The starting design was a 124-residue nanobody (VHH) modelled against a TumE family toxin-antitoxin protein from Thermodesulfobacteriales, where it sat on a mostly helical patch. All structures and binding changes described here were computed, not measured.

Target sequence: MFYKLVKQFESIIKEYKIKDYVKFGTAQKLIAEIKFIDDSVLYIKEYIFTDGRRKYAFHWQNKKGQMIIRWDNSPHHSYLKTFPHHKHLGGEIQESKEIYLPEIFNFIYKRISNLKNGAET

Starting design: QVQLVESGGGLVQAGGSLRLSCAASRRLSDILAMAWFRQAPGKEREFVAKIFLVVGITTYGDSVKGRFTISRDNAEYLVYLQMDSLKPEDTAVYYCAARLPGSSSGDGYYFDYWGQGTQVTVSS

Residues were numbered sequentially along each chain, not by an antibody scheme. In the binder's CDR2, Phe52, Val54, Val55, Ile57 and Thr59 covered target Met1, Leu5, Gln8, Tyr100, Pro102 and Glu103, while Lys50 formed a salt bridge with that glutamate. Leu32 of CDR1 rested against target Phe9 and Asn106. In CDR3, the Gly102 backbone hydrogen-bonded to target Asn106, and Tyr109 lay against target Lys97. Each design was built on the best one so far, called the template.

The first replacement, L53P, changed a CDR2 leucine that had no stable contact with the target. With the binder carrying it, predicted affinity rose sharply, and this design became the template. Pro53 made no stable contact either, but binder Leu32 gained packing against target Pro102. Proline restricts the backbone, so it may have held the loop in a shape that suited its neighbours.

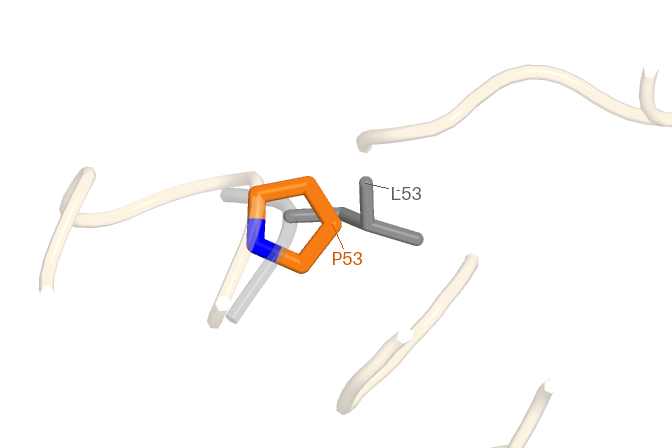
L53P is shown with the old side chain gray and the new one orange, and no target residue (blue in other close-ups) near enough to draw. Only one of the repeated predictions is pictured each time, with dashes for its possible hydrogen bonds; a bond that most other predictions lack is treated as absent in the text.

K50I removed the binder lysine that paired with target Glu103. By the model's reckoning, the variant was a much weaker binder than the template. Ile50 had no lasting contact with the target, probably because a shorter, uncharged side chain could neither reach the glutamate nor complement its charge.

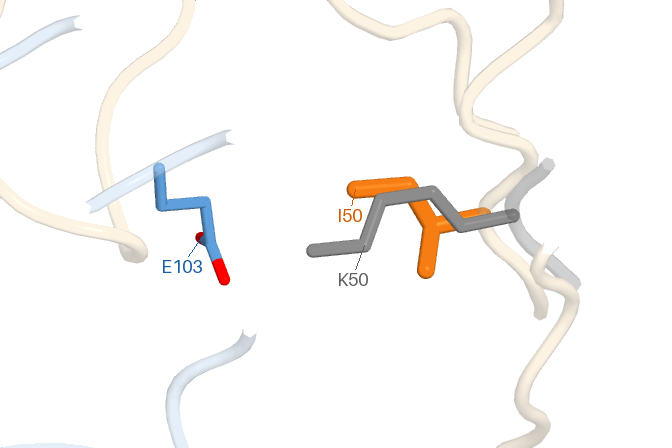
K50I is shown beside target Glu103.

V54L lengthened a CDR2 side chain that touched target Lys4 and Gln8 in the template. Bearing this replacement, the binder was predicted to bind less strongly. Leu54 kept both partners, but binder Leu32 lost contact with target Phe9. The extra bulk found no new partner and may have shifted the binder against the helix.

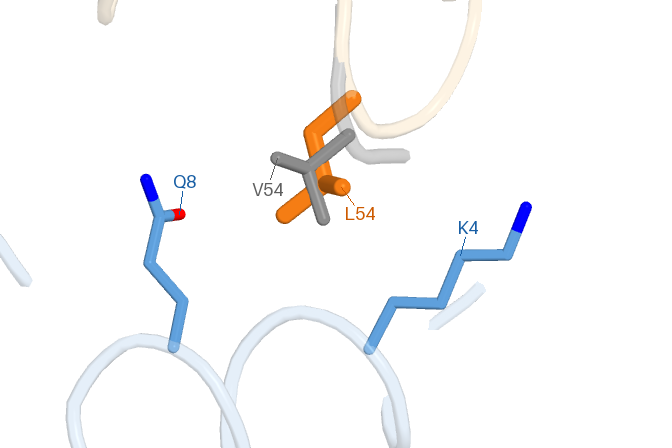
V54L is shown with target Lys4 and Gln8.

F52L replaced the CDR2 ring that lay against target Tyr100, Pro102 and Glu103. In summary, the prediction was a large setback. The variant could not be placed reliably on the target, so its contacts were unknown. Leucine preserved hydrophobicity, which suggested that the ring's size and flat face mattered.

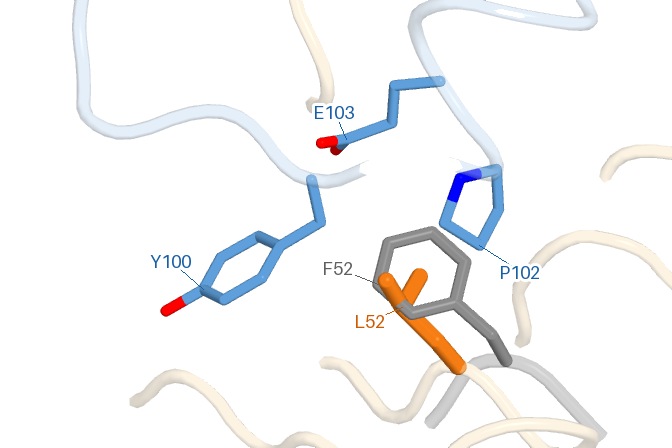
F52L is shown with target Tyr100, Pro102 and Glu103.

K50N/F52T/V54W changed the binder lysine bridging to target Glu103, the ring over target Tyr100, Pro102 and Glu103, and the valine beside target Lys4 and Gln8. The computed affinity trailed far behind that of the template, and no dependable binding mode emerged. Loss of the charge and of the Phe52 ring was a plausible cause, given the single replacements, but the effect of the tryptophan could not be separated.

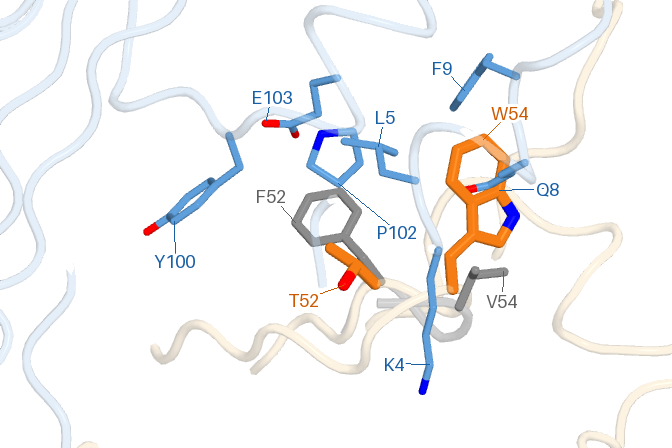
V54W and F52T are laid onto the template's pose, near target Lys4, Gln8, Tyr100, Pro102 and Glu103.

I57L moved the branch point of a CDR2 side chain that contacted target Tyr100 and Pro102. When the binder carried it, modelled affinity rose, and I57L joined L53P in the template. Leu57 kept the same partners, while binder Leu32 lost target Phe9 and binder Val54 lost target Lys4. These contacts did not explain the gain, although leucine may have fitted the same surface more comfortably.

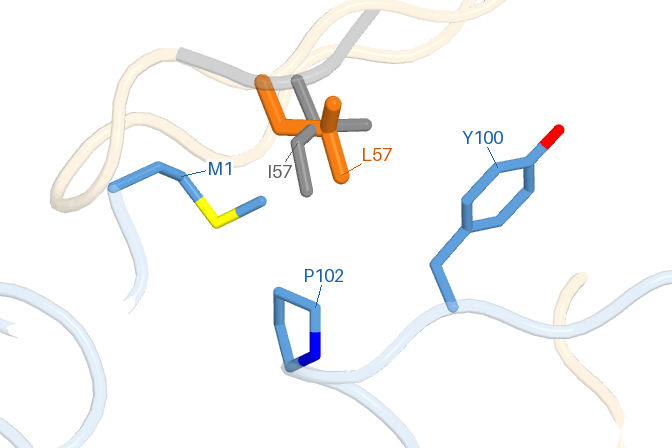
I57L is shown with target Met1, Tyr100 and Pro102.

D107S removed the charge from a CDR3 residue that only grazed target Lys97. The model judged this variant a far weaker binder than the template. Ser107 had no persistent target contact, although binder Leu57 picked up target Met1. The aspartate may have supplied an electrostatic attraction or supported the loop's shape, neither of which requires close packing on the target.

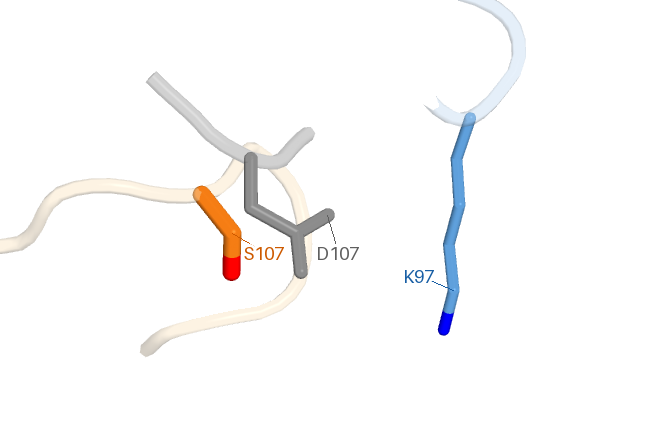
D107S is shown beside target Lys97.

V55E put an acid in place of the binder valine nestled among target Met1, Lys4 and Leu5. With this replacement, the binder was expected to bind much less strongly. Glu55 touched target Met1, Leu5 and Pro102 but formed no salt bridge with Lys4. Binder Val54 lost target Gln8, while the binder's Gly106 backbone gained a hydrogen bond to target Trp71. The cost of placing an unpaired charge against nonpolar groups probably outweighed that bond.

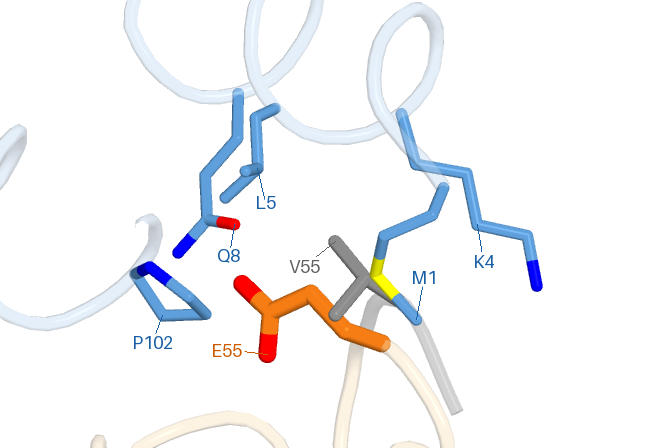
V55E is shown with target Met1, Lys4, Leu5, Gln8 and Pro102.

L32H altered the CDR1 leucine, which in this template leaned on target Asn106. The predicted result amounted to a major setback, with no trustworthy placement of the binder. A rigid, polar imidazole may have been a poor match for a site where leucine had, in some designs, also reached target Phe9 and Pro102.

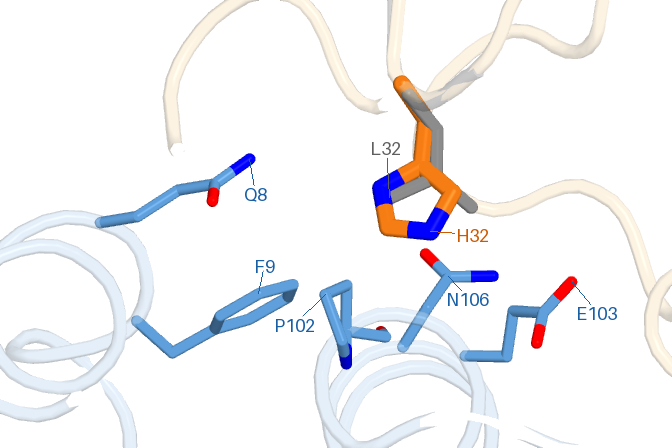
L32H is laid onto the template's pose, near target Phe9, Pro102 and Asn106.

G108R added a long, positive side chain at a CDR3 glycine that just brushed target Glu103. The predicted affinity fell well short of the template's, and the position of the binder was uncertain. Although arginine can pair with glutamate, there may have been no room for it, or the loop may have needed glycine's backbone freedom.

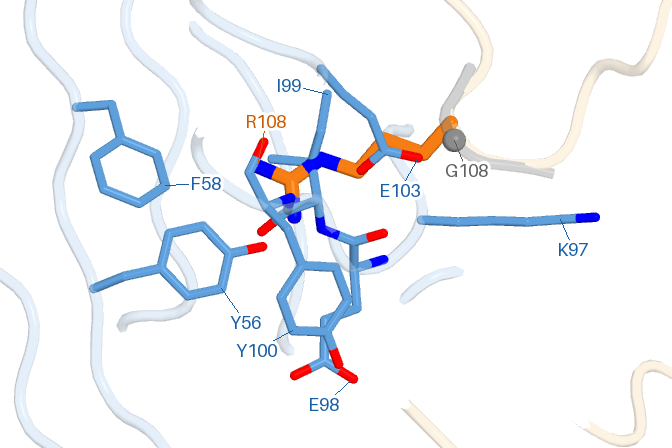
G108R is laid onto the template's pose, near target Tyr56, Phe58, Lys97, Ile99 and Glu103.

K50Y/F52N/T59M replaced the binder's salt-bridging lysine, its ring over target Tyr100, Pro102 and Glu103, and its threonine against target Tyr100. With all three in the binder, computed affinity dropped steeply, and no reliable complex was obtained. This was consistent with a need for Lys50 and Phe52, but revealed nothing about Met59 alone.

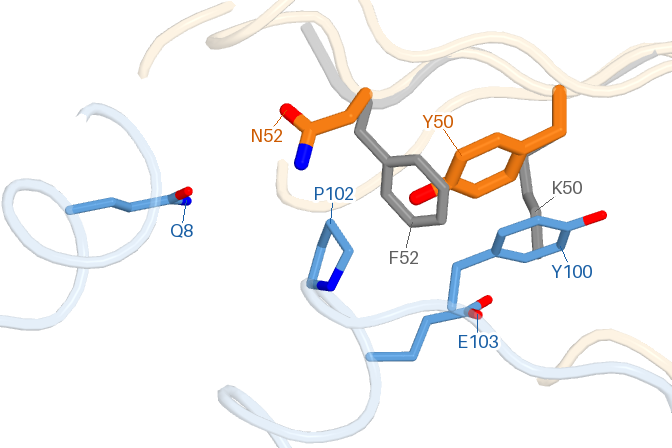
F52N and K50Y are laid onto the template's pose, near target Gln8, Tyr100, Pro102 and Glu103.

G106N gave an amide side chain to a CDR3 glycine in marginal contact with target Ile99 and Phe107. By the model's estimate, the variant was about as good a binder as the template, which was retained. Asn106 of the binder hydrogen-bonded to target Lys87 and packed against target Phe107. The cost of desolvating and ordering the side chain may have cancelled these gains.

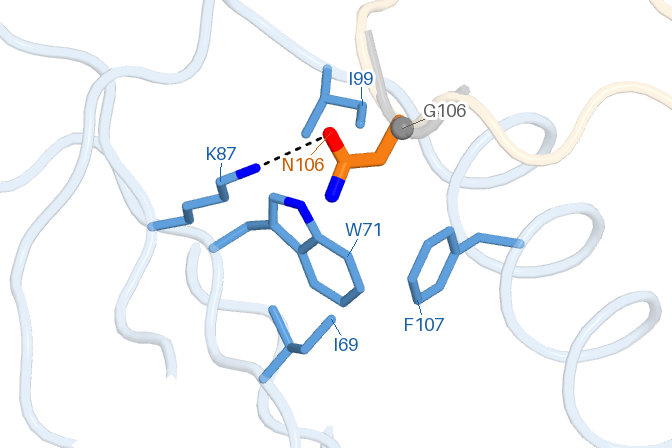
G106N is shown with target Lys87, Ile99 and Phe107.

R99A/S105L/Y109D changed three CDR3 residues. Arg99 had skimmed target Glu103 and Asn106, Ser105 had no stable contact, and Tyr109 had rested on target Lys97. Bearing these replacements, the binder was predicted to bind more strongly, and all three entered the template. Asp109 formed a salt bridge with target Lys97, the Leu105 backbone hydrogen-bonded to target Asn106, and Ala99 made no lasting contact. Binder Pro101 now met target Tyr109, binder Ser104 hydrogen-bonded to target Lys110, and binder Leu32 regained target Phe9, while binder Phe52 lost target Tyr100. The new charge pair and a resettled CDR3 probably helped, but no single replacement could be credited.

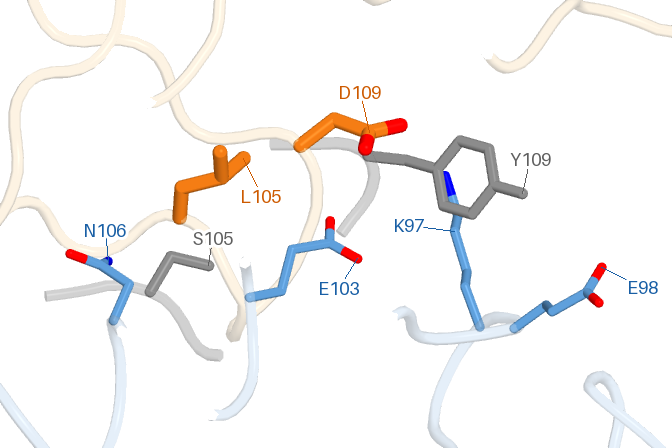
Y109D and S105L are shown with target Lys97, Glu98, Glu103 and Asn106.

G106S added a small hydroxyl side chain at the binder glycine, which now lightly touched target Ile99 and Glu103. Overall, the predicted change was about neutral, and it was not carried forward. Ser106 packed against target Glu103 and Phe107 and hydrogen-bonded to target Asn106 and the Glu103 backbone, while binder Asp107 gained a salt bridge with target Lys110. However, binder Leu105 lost its backbone bond to target Asn106, and binder Lys50 came close to the like charge of target Lys97. Gains and losses appeared to balance.

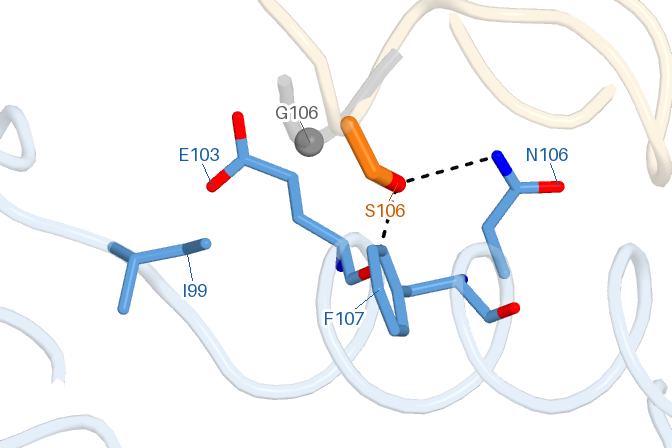
G106S is shown with target Ile99, Glu103, Asn106 and Phe107.

L32S/S104Q/L105I replaced the binder leucine against target Phe9 and Asn106, the serine bonded to target Lys110, and the leucine whose backbone bonded to target Asn106. The modelled affinity lay far below that of the template, and the variant had no credible placement. Loss of nonpolar packing at position 32 would agree with the L32H result, although either CDR3 replacement could also have contributed.

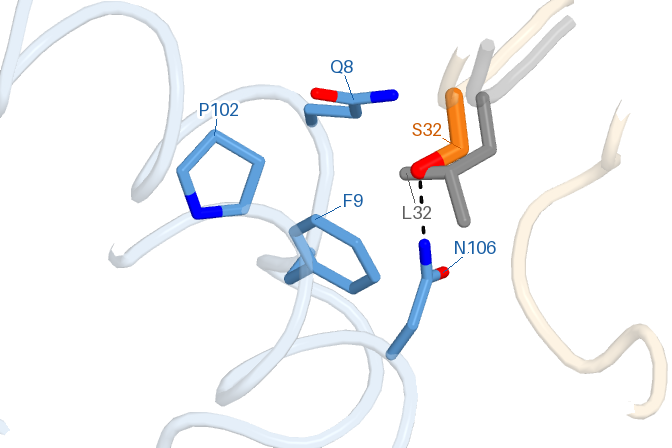
L32S is laid onto the template's pose, near target Gln8, Phe9, Pro102 and Asn106.

The best design was therefore L53P/I57L/R99A/S105L/Y109D. Its interface was modelled with confidence, and its predicted binding was far better than that of the starting design.

Final design: QVQLVESGGGLVQAGGSLRLSCAASRRLSDILAMAWFRQAPGKEREFVAKIFPVVGLTTYGDSVKGRFTISRDNAEYLVYLQMDSLKPEDTAVYYCAAALPGSSLGDGDYFDYWGQGTQVTVSS

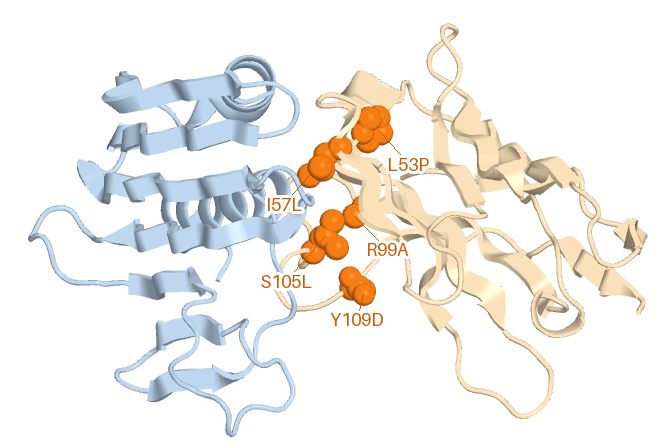
The final complex is shown with the target pale blue, the binder pale orange and the side chains that differ from the start as orange spheres.

Taken together, the predictions favored a closely fitted nonpolar patch flanked by complementary charges. On the binder, this meant an aromatic ring at 52 over target Pro102 and Glu103, leucine at 32 against target Phe9 and Asn106, and compact valines at 54 and 55 along the target's N-terminal residues. Leucine at 57 and the retained threonine at 59 covered target Tyr100, and proline was preferred at 53, probably for loop shape. The favored polar arrangement paired binder Lys50 with target Glu103 and kept binder Asp107. As part of a combined change, it also paired binder Asp109 with target Lys97 and extended CDR3's hydrogen bonding to target Asn106 and Lys110. The predictions disfavored removing the binder's charges at 50 or 107 or its ring at 52, and introducing more bulk at 54, an acid at 55, a polar residue at 32 or arginine at 108. Binder position 106 tolerated serine or asparagine, but their added contacts brought no clear predicted gain.